Designing a minibinder against MraZ, one mutant at a time

The binder covers a surface of the bacterial transcriptional regulator MraZ where a helix bearing both acidic and nonpolar side chains lies beside a polar helix end and short strands. The binder is a 70-residue miniprotein that meets this surface mainly with its first and third helices. All structures and changes in binding described here are computed predictions, not experimental observations.

Target sequence: MGKSGIYQHIEDNFMYRGCSKISIDSKGRLAVPSRYRALILEQAQNNLVITLNPLDRSLYLYPLPEWEIIEDKLAALSDFDKQSRRTKQMMRGYANDCQLDSQGRILIPKELRGHAELSRQAIILGQGNKFEIWNEKTWEKQRDDWLESVGDESTSSSSDSLRSLSL

Starting binder sequence: PPASLSRPSRQMRRNRREFREAYRLVRRLRASGSFEGMTEEEALALLQRELNVPPSNKFMKYFFMRLIRQ

The two are predicted to dock like this:
């Protein structure tokens, strides 16, 4: 008995996609877009982990089961590799448990709002197994800068960088 | 301060323990070659049996499938 459509359906349910403009209130709460809420309830019983993105001024928001996978991978990184040590320190050290409330909102800790320079206008991106949260203006500038850097990428050692994208 | 401190809910702590035990079991089974030759359905059934998780638990089923497909 080989593969079945059941596993295909389950695989689709673990993928978060899309880009949404959102607001952050004066207490630092944001409402997760309603289209994700049923899956977050089903996948994670509304339990999430928020941490900083060590590579950009943004935040990662993981459903709890995905965070446990990521944390184990982080724990396996070598402490003797400087980049690996920094990634471990930042992502594990700034990880905060949170839960969707009855209105589908989460509270972003103050220190994480500072890291991502969050204001009232923000962006949430679905990125497969997690979300990213960005200041809206910062996101737009990063997007534009990346689009303008095409020529620079043609002369770099991009093959090693592309191989690291699978993590 | 104690009044503003939130701690993980009992549910969240229980879920975290379940995920960690499942992840450890999968790592052990992969290291021993126990999944070789199994379909995804067979691997799922093995995990459900070993961890005493009923097939009706969709919450753990999603996590098991995520681990199997790593």
């Amino acid at each position: 008995m080989g593969k079945s459509g059941i596993y295909q359906h389950i695989e689709d349910n673990f993928m978060y996609r899309g880009c949404s403009k959102i607001s952050i209130d004066s207490k630092g709460r944001l409402a997760v877009p309603s289209r994700y809420r049923a899956l977050i309830l089903e996948q994670a019983q509304n339990n999430l982990v928020i941490t900083l993105n060590p590579l950009d001024r943004s935040l990662y928001l993981y459903p709890l089961p995905e965070w446990e996978i990521i944390e184990d991978k982080l724990a396996a990184l070598s402490d003797f590799d400087k980049q690996s040590r920094r990634t471990k320190q930042m992502m594990r050290g700034y990880a905060n448990d949170c839960q969707l409330d009855s209105q589908g909102r989460i509270l972003i800790p103050k220190e994480l709002r500072g890291h991502a320079e969050l204001s009232r206008q923000a962006i949430i991106l679905g990125q497969g197994n997690k979300f990213e949260i960005w200041n809206e203006k910062t996101w737009e500038k990063q997007r534009d800068d990346w689009l303008e850097s095409v020529g620079d990428e043609s002369t770099s050692s991009s093959s090693d960088s592309l191989r690291s994208l699978s993590l | 301060p104690p009044a503003s401190l939130s701690r993980p809910s009992r549910q969240m702590r229980r879920n975290r323990r379940e995920f960690r035990e499942a992840y450890r079991l999968v790592r052990r089974l992969r290291a021993s070659g126990s999944f070789e030759g199994m379909t995804e359905e067979e691997a799922l059934a093995l995990l459900q049996r070993e961890l005493n998780v009923p097939p009706s638990n969709k919450f753990m089923k999603y996590f098991f499938m995520r681990l199997i497909r790593q």

Substitutions always refer to the binder. Each mutant is compared with the parent sequence, meaning the best design up to that point.

1. Q: What does Y23H + E41Y + L67E + Q70L do? A: Predicted affinity is much lower. In the parent sequence, Y23 lies against target I69 and hydrogen-bonds to target D72, E41 hydrogen-bonds to target S4, L67 touches I69, and Q70 only grazes the target. The mutant cannot be placed reliably. A charge beside nonpolar I69 is a plausible cause, but the four substitutions cannot be separated.

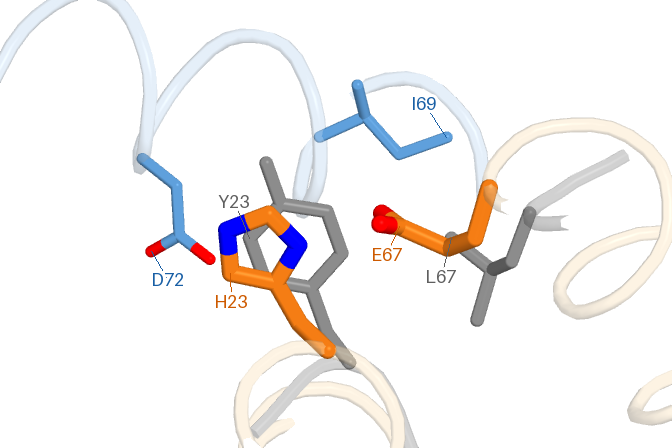
Y23H and L67E near target I69 and D72, with old side chains in gray, new ones in orange and target residues in blue. Each close-up shows one of several predicted models, with close polar atoms joined by dashes; the description keeps to bonds found in a majority of the models.

2. Q: How does L67K, in helix 3, fare alone? A: It gives much lower predicted affinity, with no dependable bound structure. Leucine offers target I69 a branched hydrocarbon surface, whereas lysine ends in a charge that prefers water, which probably suits this spot poorly.

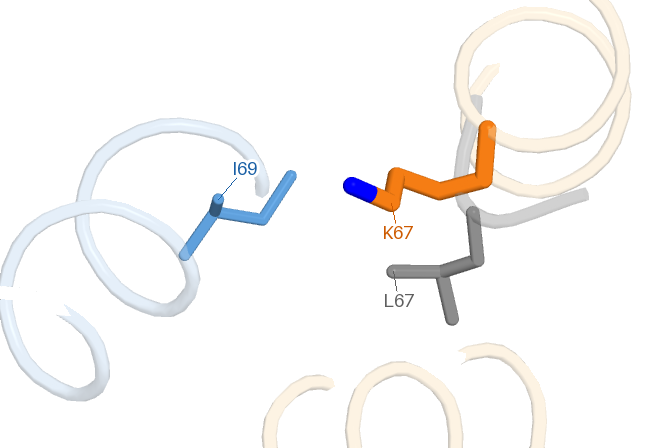
L67K beside target I69.

3. Q: What follows from P8D, in the loop before helix 1? A: Predicted affinity is about the same. Proline rests against target D97, while aspartate touches target Q99 instead, and binder F59 trades target A44 for E42. The loop position seems tolerant, but the starting design remains the parent sequence.

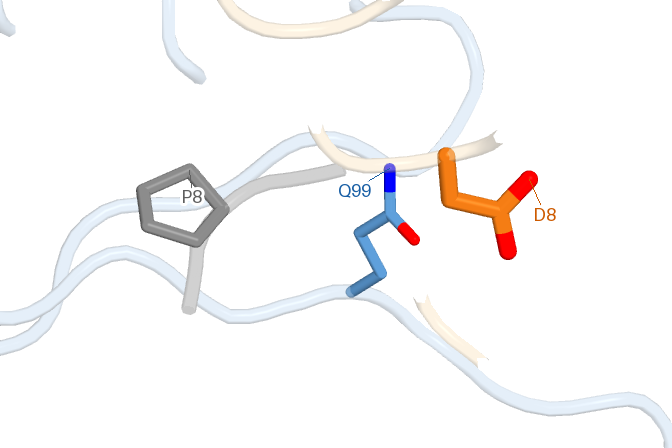
P8D near target Q99, with the old binder laid onto the new pose.

4. Q: What about R16N + K58R + Y62V + L67F? A: Predicted affinity is far lower, and the binder's placement becomes uncertain. R16 normally forms salt bridges with target E68 and D97, which short, neutral asparagine cannot do. Y62 touches target F14 and hydrogen-bonds to target E42, and valine lacks both its ring and its hydroxyl. L67 also contacts the target, while K58 has no steady partner, so there are several possible culprits.

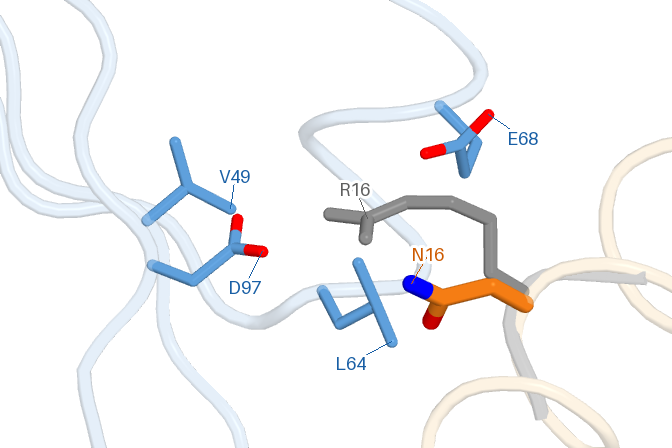
R16N with target V49, L64, E68 and D97, the mutant laid onto the earlier design's pose.

5. Q: What happens with L67F by itself? A: The mutant has lower predicted affinity and no trustworthy pose. Phenylalanine is nonpolar, like the leucine that meets target I69, but larger and flatter. Together with L67K, this suggests that shape matters here as well as hydrophobicity.

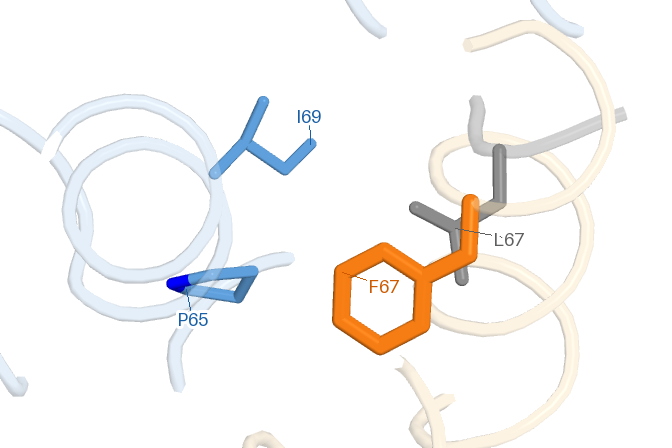
L67F near target P65 and I69.

6. Q: Where does N15M + R16L + F19K + E41Y lead? A: It leads to much lower predicted affinity, without a reliable complex. The substitutions remove the groups behind N15's hydrogen bond to target Q45, R16's salt bridges and E41's bond to target S4. They also put a charge where the F19 ring covers target L64, P65 and E68. Any of these could contribute.

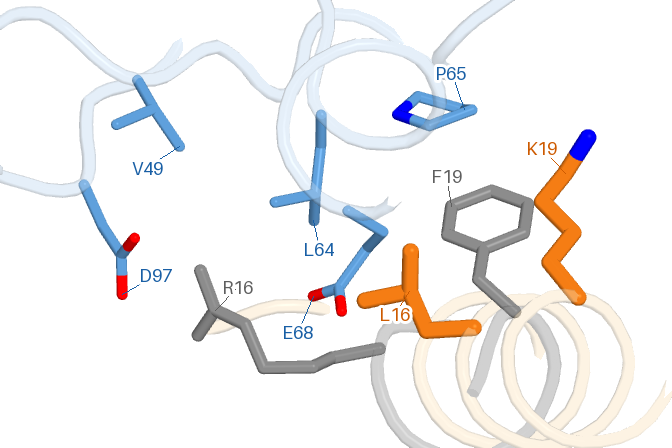
R16L and F19K with target V49, L64, P65, E68 and D97.

7. Q: What is the effect of M12S, in helix 1? A: Predicted affinity is lower, and the binding arrangement is left in doubt. Methionine's long, flexible chain nestles against target N47, L64 and D97. Small, polar serine probably leaves that space unfilled.

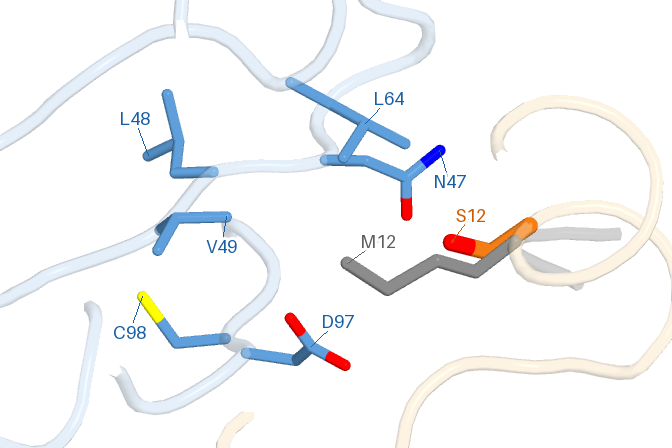
M12S among target N47, V49, L64 and D97.

8. Q: How does R16E + Y23N + R27H + F59Q compare? A: Its predicted affinity is far lower, and no convincing pose emerges. In the parent sequence, R16 pairs with target E68 and D97, while Y23 and R27 both engage target D72. Reversing one positive charge and largely removing another likely works against this acidic surface. F59 also gives up the ring that lies on target Q43, A44 and Q45, so the blame cannot be assigned.

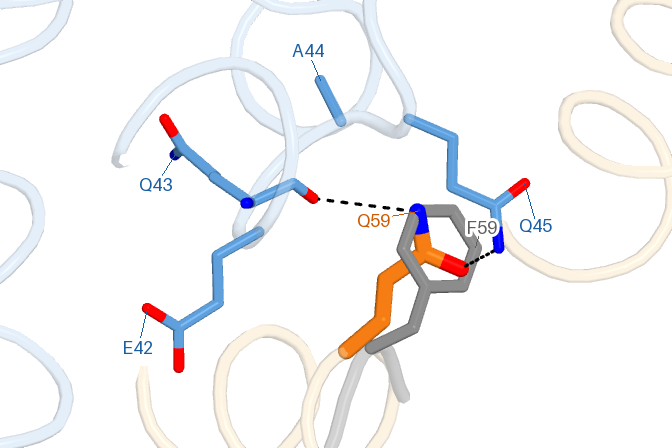
F59Q beside target E42, Q43, A44 and Q45.

9. Q: What does F63Y, in helix 3, do? A: The result is lower predicted affinity. Tyrosine touches target P65 and I69 just as phenylalanine does, and binder S9 and K61 even gain contacts with target Q99 and Y7. The contacts do not explain the loss, though a hydroxyl may be costly beside a nonpolar patch.

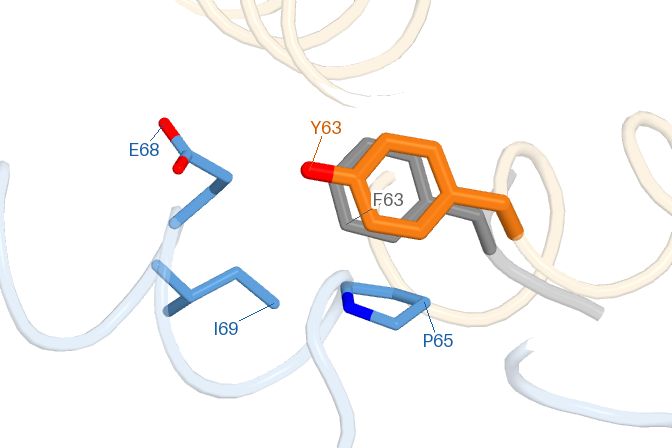
F63Y against target P65, E68 and I69.

10. Q: What comes of R20D + E40Q + E41K + F59V? A: Predicted affinity comes out lower. R20's salt bridge with target E68 gives way to two negative charges close together, a likely penalty. Valine keeps target A44 and Q45 but misses Q43, position 41 loses target S4, and position 40 stays clear of the target. Binder L67 also slips off target I69, so the charge reversal is only one candidate.

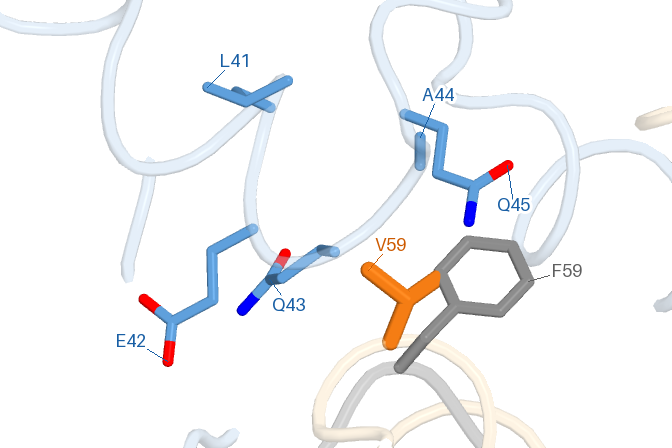
F59V beside target L41, E42, Q43, A44 and Q45.

11. Q: And M12A + R20N + K58F + R66L? A: This mutant has much lower predicted affinity and no well-defined placement. Alanine shortens M12, as serine did earlier. The other losses include the charges that let R20 pair with target E68 and binder R66 with target E66, while K58 has no steady contact to lose. The effects may well add up.

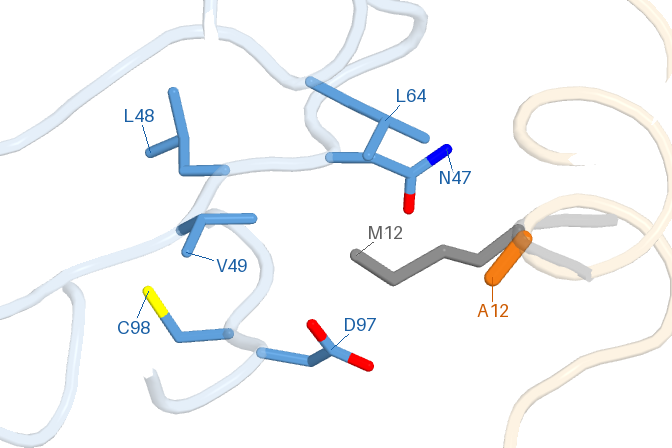
M12A among target N47, V49, L64 and D97, the mutant laid onto the earlier design's pose.

12. Q: How does R20Y, in helix 1, turn out? A: Predicted affinity is much lower, and the complex cannot be modelled with confidence. Tyrosine cannot replace arginine's salt bridge to target E68. Since the mutant containing R20D suffers less, the bulky ring may be a problem on top of the missing charge.

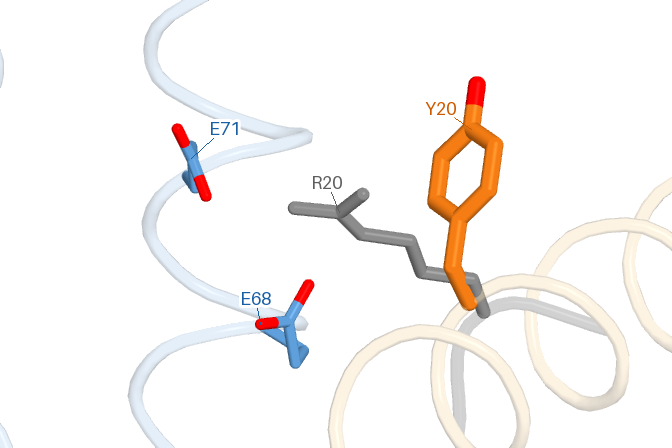
R20Y near target E68 and E71.

13. Q: What does K58S, in helix 3, do? A: Predicted affinity is essentially unchanged. Neither lysine nor serine makes a steady contact with the target here, which probably explains the indifference. The parent sequence is still the starting design.

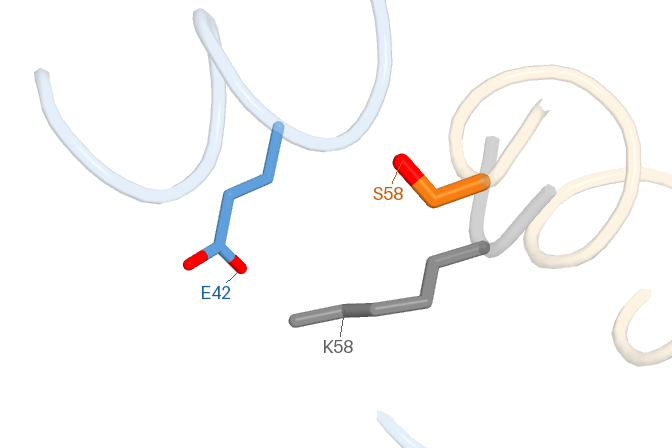
K58S near target E42.

14. Q: What happens with F59L, in helix 3? A: Predicted affinity is much higher, and this mutant becomes the parent sequence. Leucine touches the same target residues as phenylalanine: Q43, A44 and Q45. Elsewhere, binder R24 gains a salt bridge with target D72, while binder R66 leaves target F14. Leucine may let the binder seat more comfortably, but the contacts only partly account for so large a gain.

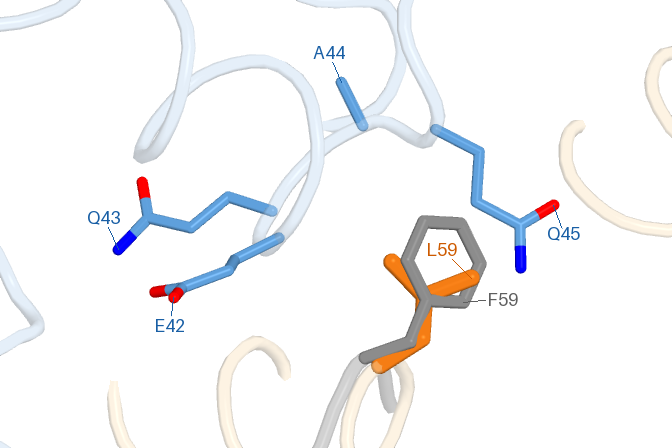
F59L beside target E42, Q43, A44 and Q45.

15. Q: How does Y23I + R24E + L59Y + M65S fare? A: There is little change in predicted affinity, so the parent sequence stays. The binder shifts, and position 23 moves from target I69 and D72 to E68 and D72. Position 24 loses its salt bridge, Y59 keeps target Q43 and Q45 but not A44, and position 65 remains out of contact. Gains may be offsetting losses, but evidently neither Y23 nor the R24 bridge is indispensable, and a ring at 59 can be tolerated.

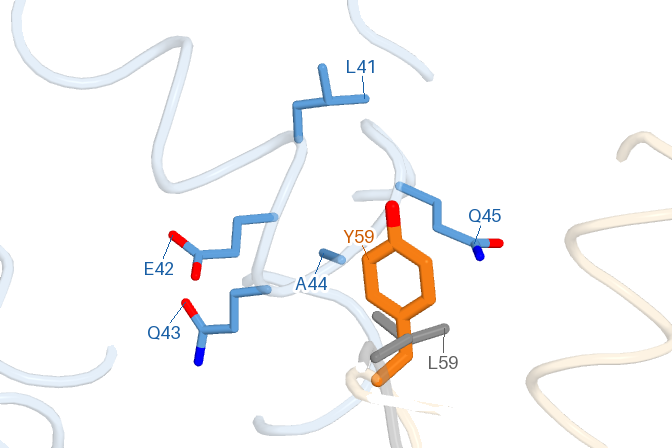
L59Y beside target L41, E42, Q43, A44 and Q45.

16. Q: What follows from R16K + Y23E + E41M + F63Y? A: Predicted affinity is far lower. Lysine keeps target L64 and D97 but loses E68, whereas arginine's broad charged tip engages both acids. E23 brings a negative charge close to target D72, and in the shifted pose binder R20, R24 and R27 all lose their salt bridges. M41 has no steady partner, and F63Y is already unfavorable alone. Disrupted charge pairing is a likely contributor.

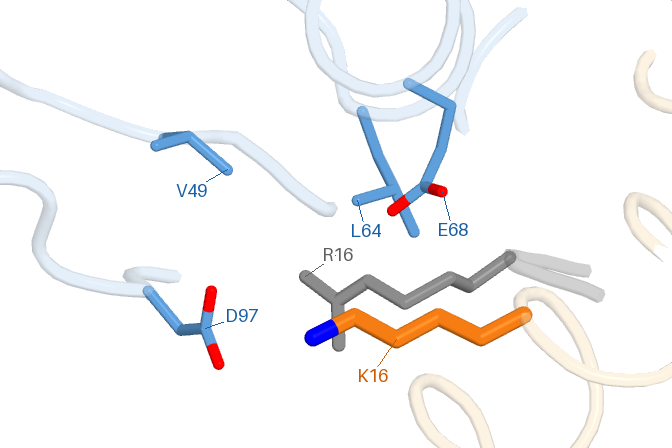
R16K with target V49, L64, E68 and D97.

17. Q: What is the effect of L59T? A: It gives higher predicted affinity and becomes the new parent sequence. Where leucine lies against target Q43, A44 and Q45, threonine keeps Q45 and hydrogen-bonds to the backbone of target E42. The binder shifts, and its Y62 reaches target I10. Backbone carbonyls at a helix end often lack partners, so a small hydroxyl-bearing side chain plausibly suits this site.

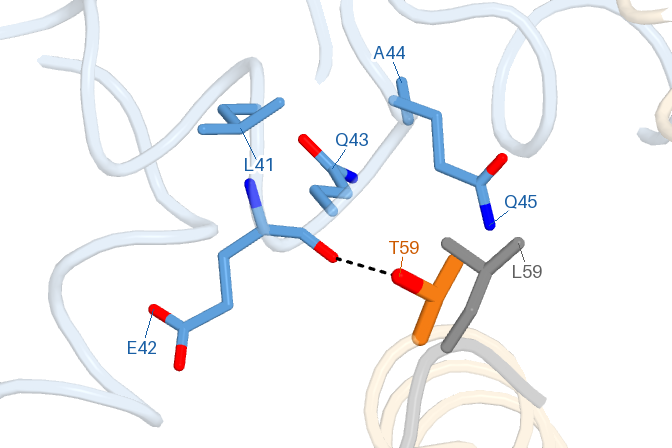
L59T beside target L41, E42, Q43, A44 and Q45.

18. Q: What does S4G + L5A + N15L + Y23M do? A: Predicted affinity is higher, and all four substitutions are kept. L15 trades a hydrogen bond to target Q45 for close contact with Q45 and L64, and M23 lies on target E68 and I69 instead of I69 and D72. In the binder's opening loop, position 4 stays out of contact and position 5 loses target L107. As the pose shifts, binder Y62 gains a hydrogen bond to target E66 and leaves I10. Better nonpolar packing along helix 1 is a reasonable guess, though no substitution is tested alone.

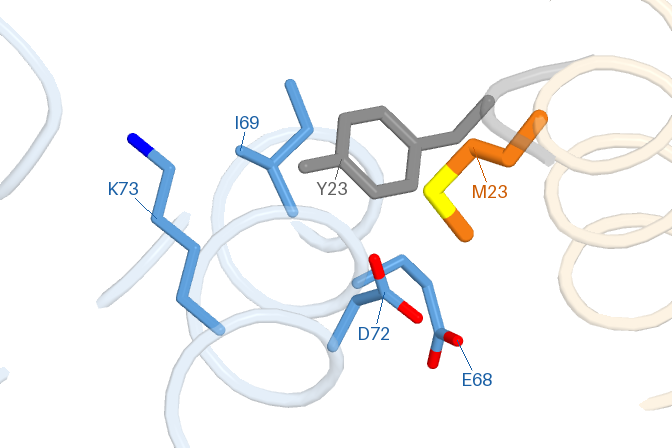
Y23M with target E68, I69, D72 and K73.

The best design overall carries S4G + L5A + N15L + Y23M + F59T. Its predicted affinity is much higher than that of the starting design, and its interface is modelled with confidence.

Final binder sequence: PPAGASRPSRQMRRLRREFREAMRLVRRLRASGSFEGMTEEEALALLQRELNVPPSNKTMKYFFMRLIRQ

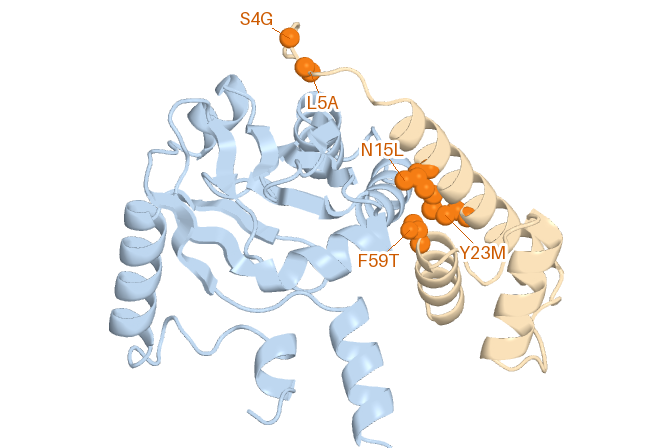
The whole final complex, with the target in pale blue, the binder in pale orange and side chains that differ from the start as orange spheres.

What does this target want from a binder? The predictions favor nonpolar side chains along target L64, P65 and I69. Single substitutions support methionine at binder position 12, phenylalanine at 63 and leucine at 67. F19, L15 and M23 extend that cover, though the evidence for them comes only from combined changes.

Around this patch, the predictions favor arginines facing acids: binder R16 with target E68 and D97, R20 with E68, R27 with D72, and binder R66 with target E66. Only R20 is tested alone. Binder Y62 adds a ring against target F14 and P65, and a hydrogen bond to target E66. At position 59, threonine does best among the single substitutions, hydrogen-bonding in the final model to the target's E42 backbone and to Q45.

The predictions argue against serine at 12, tyrosine at 20 or 63, and lysine or phenylalanine at 67. With less certainty, they also discourage acidic side chains at 16, 20 and 23, which face the target's own negative charges. Positions 8 and 58 appear to leave more freedom.